# Designing a minibinder for an archaeal PadR family transcriptional regulator

Target, an archaeal PadR family transcriptional regulator: MASGKPMNRLRRKTTTECLWPYILSLMKEEPIYAYEIRDMVEKRFGFKVGQVTAYMVLYKLEKEGYVETEWRQVNNRQRKYYKITPPGNRAFKDAKEYLKEASESL

Starting binder: SGERKALLARVKADVGKVGAKYKDKLEKKIKGKSKAERMKILYKTLLKVDKKLNKIEKKYGVSVDDLRQEIFKKFYNLAAD

A model of the two together, with the target as the first chain:
Amino acid sequence: MASGKPMNRLRRKTTTECLWPYILSLMKEEPIYAYEIRDMVEKRFGFKVGQVTAYMVLYKLEKEGYVETEWRQVNNRQRKYYKITPPGNRAFKDAKEYLKEASESL
Amino acid sequence: SGERKALLARVKADVGKVGAKYKDKLEKKIKGKSKAERMKILYKTLLKVDKKLNKIEKKYGVSVDDLRQEIFKKFYNLAAD
Repeated sequence: MASGKPMNRLRRKTTTECLWPYILSLMKEEPIYAYEIRDMVEKRFGFKVGQVTAYMVLYKLEKEGYVETEWRQVNNRQRKYYKITPPGNRAFKDAKEYLKEASESL
Repeated sequence: SGERKALLARVKADVGKVGAKYKDKLEKKIKGKSKAERMKILYKTLLKVDKKLNKIEKKYGVSVDDLRQEIFKKFYNLAAD
């Protein structure tokens, strides 16, 4: 694995500083509870994010219409879950295609 | 039960005090700032609020994640708009 400042910057720029596609990916199958995002990102993608960072990205996605909330009954509690919207799913697919094209053009 | 209702009322009161205090601080700090500066101030404010809410969770042995999300979203909207 290559190491050094340029590679560390690339990793940061494509993971923690570009978190939104990873968050949308978590929602493809089922809505998610926002508190779980940090653990889900680390488990699935292998990088750590701060809780405040995750919430700020999530709220931006909601403000842009890419995610929306729904209430669910969990263990006799109402909890707010987030699910991807059709515009969000399209933005996610576009992001994947962009990254594929970028990689292939190198 | 009455005891659980009283516990949750105390939790909500403590969370509300944190929310009110930091809402006032946030509004004063972001006044007249650019959006980029406001988002930096928001980030720092949310870190402080998060620490205070974690202490409340520890004090009472209950989750306040739903209230945390309400406060965080409210503050985000104040700073973003």

All structures and binding effects here are computed predictions, not measurements.

## Step 1: K73Y + Y76S

Does K73Y + Y76S leave predicted affinity intact?

Result: No, it drops, so the starting binder remains the baseline. Y73 still lies against target Y59 but cannot form lysine's salt bridge to target E62. The small S76 no longer reaches target M56 or K60.

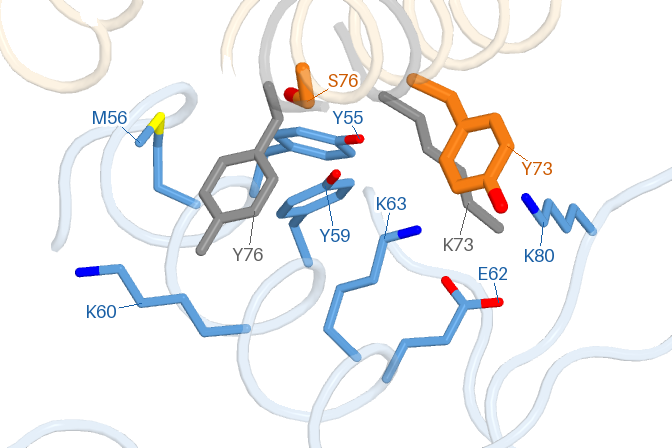
K73Y + Y76S near target M56, Y59 and E62, with old side chains gray, new ones orange and target residues blue. Each close-up shows one of several predicted models, with close polar atoms joined by dashes; the discussion ignores those that don't recur across predictions.

## Step 2: K48E + Q69K

How does K48E + Q69K fare against the baseline?

Result: Far worse, with no reliably predicted binding arrangement. Binder K48 has no stable contact to lose, whereas Q69 meets target Y55 and Y59. A lysine there may be repelled by target K80.

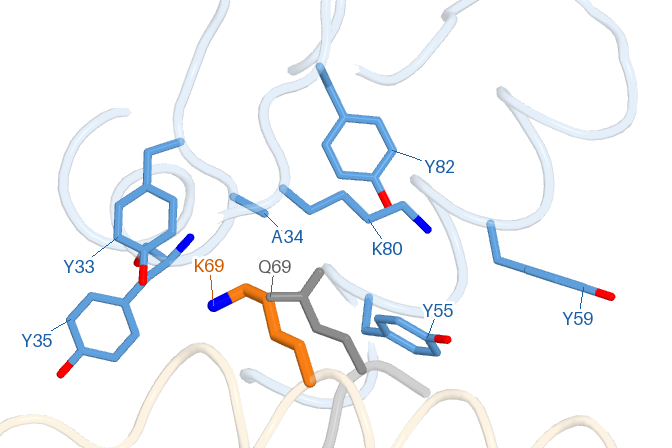
Q69K near target Y55, Y59 and K80.

## Step 3: Y43K + D65N

What's the binding verdict on Y43K + D65N?

Result: Favorable: predicted binding strengthens, and both substitutions enter the baseline. K43 leaves target V52 but stays against M56, while N65 keeps contact with target Y33 and Y35. Binder E70 gains a salt bridge to target K80, though the local contacts do not explain the improvement.

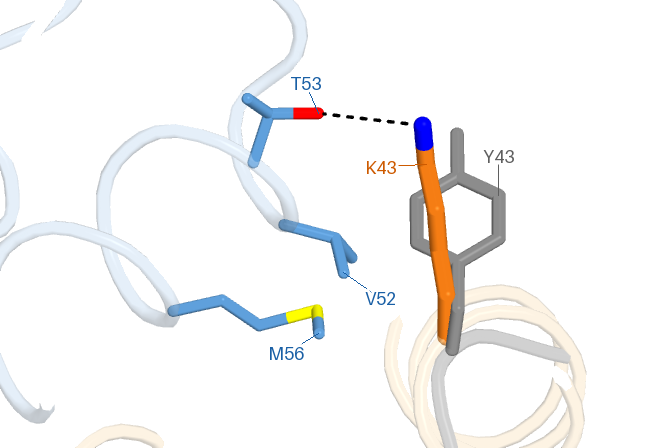
Y43K near target V52, T53 and M56.

## Step 4: L42Y + Y76E

Does L42Y + Y76E preserve modelled affinity?

Result: No, it falls sharply, and the binder cannot be placed with confidence. In the baseline, both positions rest on target M56. This nonpolar side chain may suit neither a bulkier neighbor at 42 nor a charged one at 76.

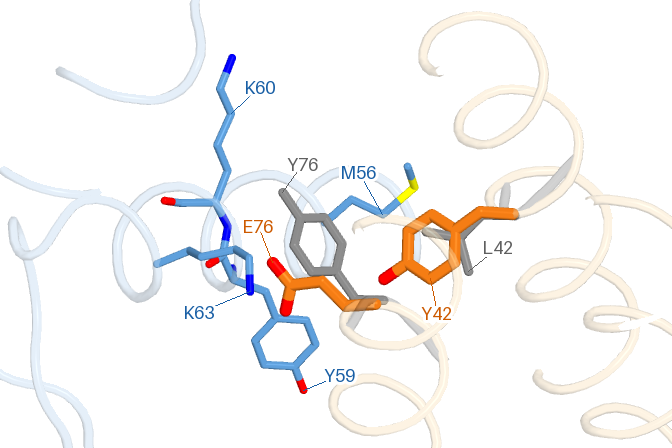
L42Y + Y76E, overlaid on the baseline pose, near target M56, Y59 and K60.

## Step 5: R4D + K73I

How does R4D + K73I compare with the baseline?

Result: Predicted binding is far worse. Both substitutions remove nearby like charges, between binder R4 and target R77 and between binder K73 and target K80. However, I73 cannot pair with target E62, and binder E70 loses its salt bridge, which may outweigh that relief.

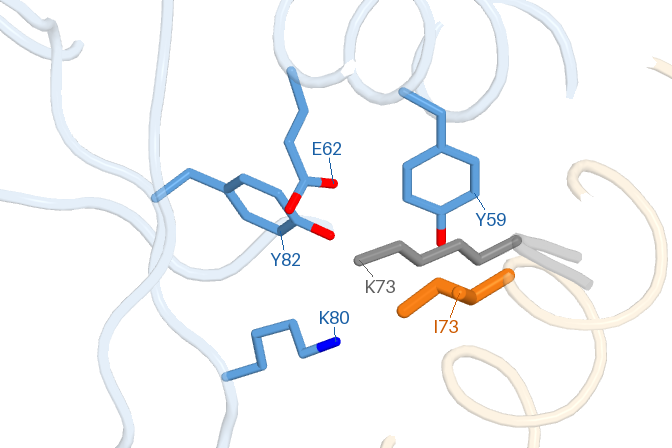
K73I near target Y59, E62 and K80.

## Step 6: N65V + R68W

What's the verdict on N65V + R68W?

Result: Unfavorable: weaker computed binding. W68 adds target Q51 to its contact with Y55, but V65 leaves target Y33. Binder D66 loses its hydrogen bond to that tyrosine and E70 its salt bridge, suggesting that extra bulk does not repay the polar losses.

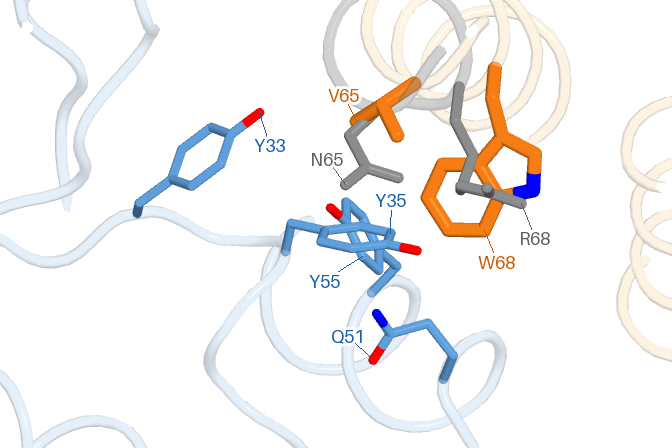
N65V + R68W near target Y33, Y35, Q51 and Y55.

## Step 7: Q69D + K74S

Does Q69D + K74S leave predicted affinity unchanged?

Result: No, it increases, and both substitutions join the baseline. D69 takes over from binder E70 in bridging to target K80 and hydrogen-bonds to target Y59 and Y82. Binder K73 also gains a hydrogen bond to target Y82. Position 74 has no lasting contact before or after, so an acid among these hydrogen-bond donors is the likelier explanation, although it is not tested alone.

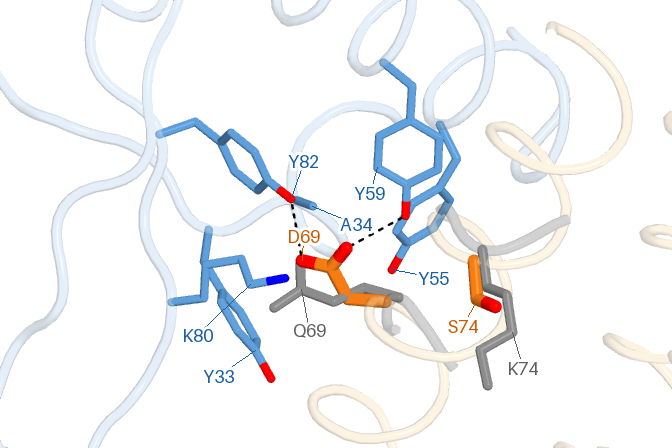
Q69D + K74S, with target Y55, Y59, K80 and Y82.

## Step 8: L46R + K73E

How does L46R + K73E fare against the target?

Result: Far worse than the baseline, in a different predicted pose where neither new residue holds a contact. Arginine probably fits poorly on the nonpolar target V52 and M56, while glutamate at 73 would face the like charge of target E62.

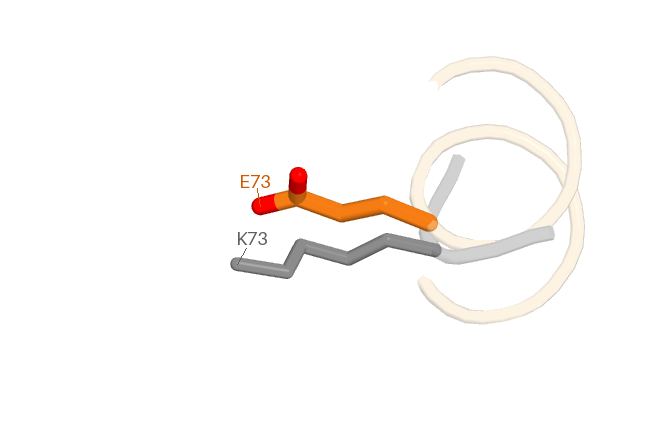
K73E, with the baseline binder overlaid on the variant's pose.

## Step 9: N65E + D69K

What's the binding verdict on N65E + D69K?

Result: Unfavorable: much weaker predicted binding. E65 and K69 find hydrogen bonds to target Y55 and Y33, respectively, but position 69 loses its links to target Y59, K80 and Y82. Reversing the charge beside that lysine is plausibly costly. Binder D66 also loses its bonds to target Y33.

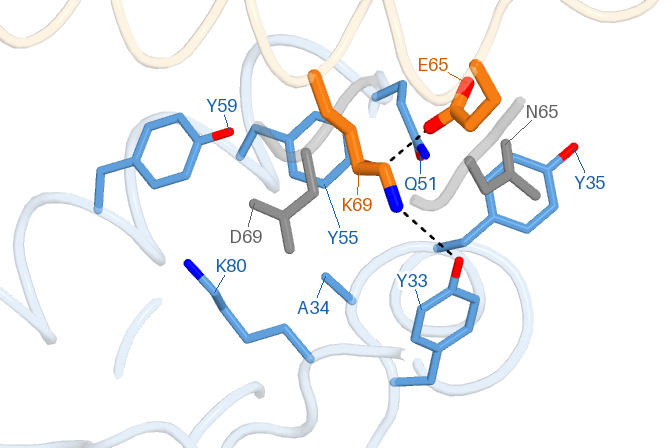
N65E + D69K near target Y33, Y55, Y59 and K80.

## Step 10: K43S + Y76S

Does modelled affinity hold with K43S + Y76S?

Result: No, it drops steeply, and the binder shifts. S43 loses the hydrogen bond to target T53, and binder positions 43, 46 and 76 all leave target M56. Serines seem too short to cover this patch, despite S76 hydrogen-bonding to target Y55 and Y59.

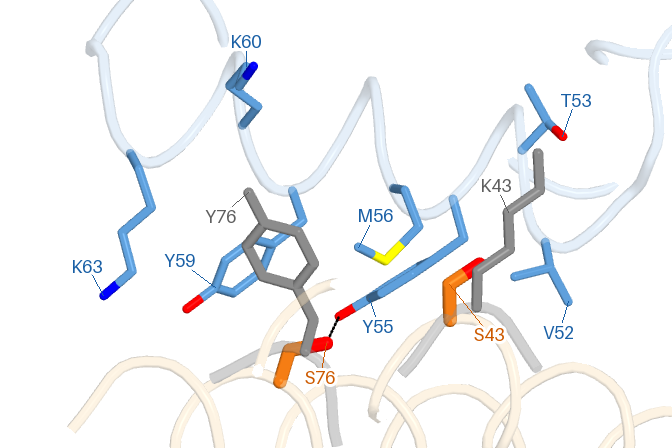
K43S + Y76S near target T53, M56 and Y59.

## Step 11: F72E + N77Q

How does F72E + N77Q compare with the baseline?

Result: It fares far worse, yielding no dependable model of the complex. Binder N77 only grazes target K63, but F72 sits among target V52, Y55 and Y59. Burying a charge in place of that ring is the likelier problem.

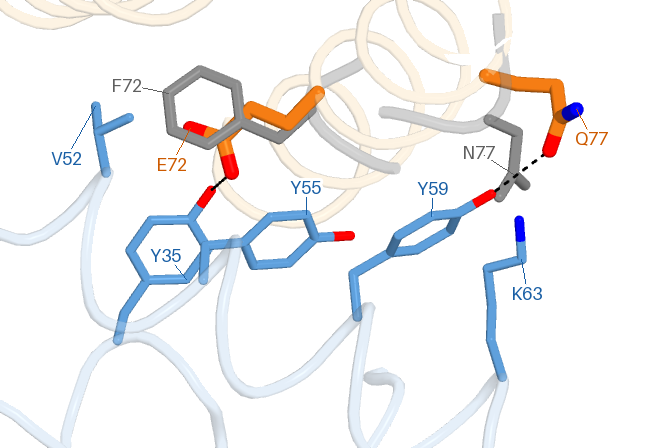
F72E + N77Q, with target V52, Y55, Y59 and K63.

## Step 12: F72Y + Y76S

What's the verdict on F72Y + Y76S?

Result: Unfavorable: computed binding is far weaker. Y72 keeps target Y55 and Y59 but loses V52, and S76 merely brushes target Y59. Binder K73 also lets go of target Y82. Thinner packing along the binder's third helix may explain the decline.

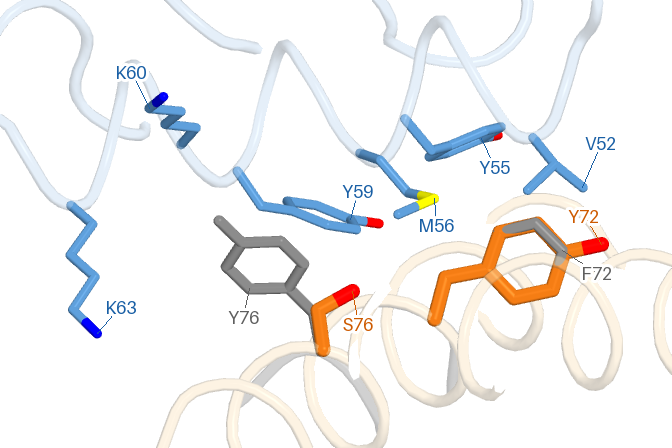
F72Y + Y76S near target V52, Y55, M56 and Y59.

## Step 13: R68Q + Y76F

Does R68Q + Y76F leave predicted affinity intact?

Result: No, it falls a long way. Q68 no longer lies against target Y55, and F76 retains target Y59 and K60 but not M56. Binder N65 and D66 also lose contacts with target Y33. Arginine's reach, tyrosine's hydroxyl or both may matter.

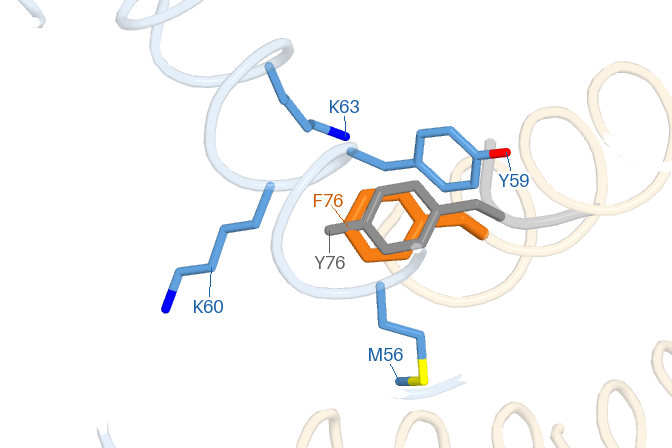
Y76F near target M56, Y59 and K60.

## Step 14: L46F + N65E

How does L46F + N65E fare against the baseline?

Result: Predicted binding is worse. F46 adds contact with target Y59, and E65 stays on target Y33 and Y35. Yet binder K43, D69 and F72 lose contacts with target T53, Y55 and V52, respectively, perhaps because the larger ring crowds the interface.

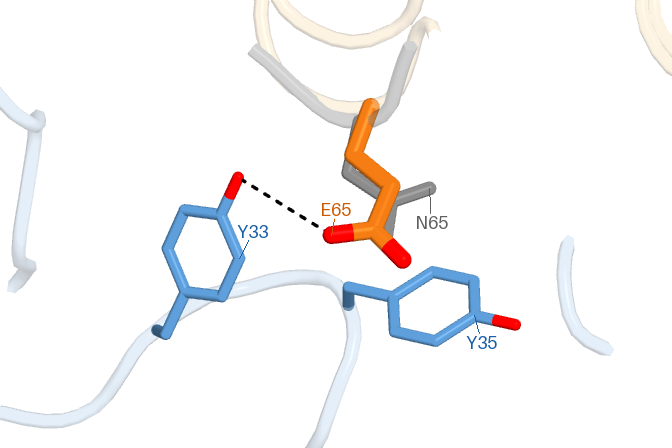
N65E near target Y33 and Y35.

## Step 15: M39R + K43L

What's the binding verdict on M39R + K43L?

Result: Unfavorable: weaker modelled binding. R39 settles against target M56 and L43 against target V52 and M56, but leucine cannot hydrogen-bond to target T53. That bond, and binder K73's lost packing against target Y82, may be worth more than the added contacts.

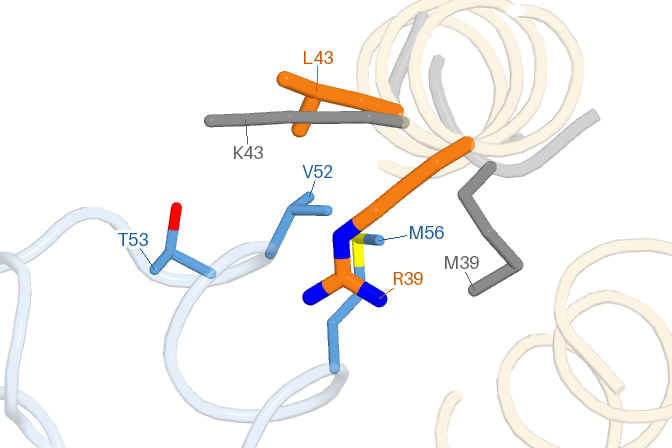
M39R + K43L near target V52, T53 and M56.

## Step 16: N65D + D69Q

Does N65D + D69Q preserve predicted affinity?

Result: No, restoring these two starting residues lowers it greatly. D65 touches the same target tyrosines as N65. Q69 gains target Y33 and A34 but loses the salt bridge to target K80 and the bond to Y82, again suggesting that this site prefers an acid.

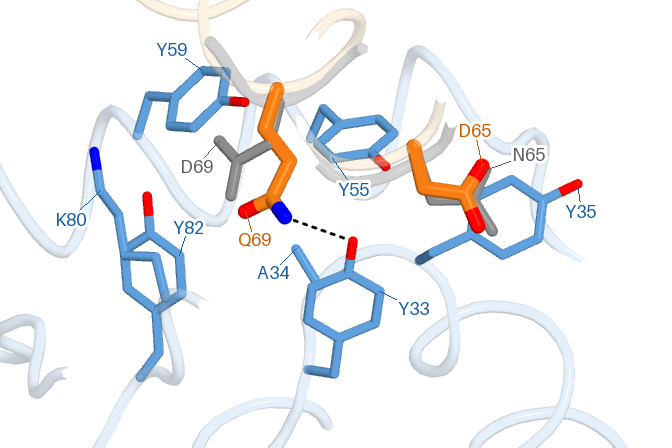
N65D + D69Q near target Y33, Y35, K80 and Y82.

## What does this target want from a binder?

The best design is the baseline from step 7, carrying Y43K + D65N + Q69D + K74S. It is predicted to bind far better than the start, with a confidently modelled interface.

Final binder: SGERKALLARVKADVGKVGAKYKDKLEKKIKGKSKAERMKILKKTLLKVDKKLNKIEKKYGVSVNDLRDEIFKSFYNLAAD

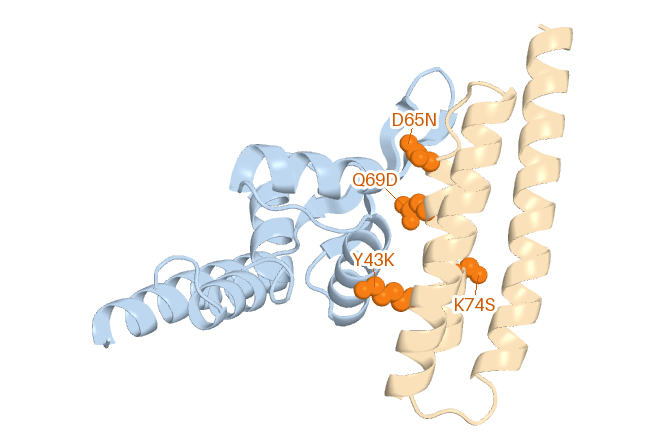
The final complex, with the target pale blue, the binder pale orange and side chains that differ from the start as orange spheres.

Because substitutions come in pairs, preferences at single positions are inferences. On the binder's third helix, the predictions favor complementary charges: aspartate at 69 facing target K80 and Y82, and lysine at 73 facing target E62. They also favor the aromatic F72 and Y76, which together cover target V52, Y55, M56 and Y59. Nearby, the binder's neutral N65 and hydrogen-bonding D66 engage target Y33, and its long R68 reaches target Y55.

On the second helix, the predictions favor leucines at 42 and 46 against target M56, and lysine at 43, whose stem rests on that methionine while its tip can bond to target T53.

They argue against charges at binder positions 46, 72 and 76, serine at 76, lysine at 69, and giving up the salt bridges at 69 or 73. Extra contacts are not expected to help when they come at the cost of established hydrogen bonds and packing.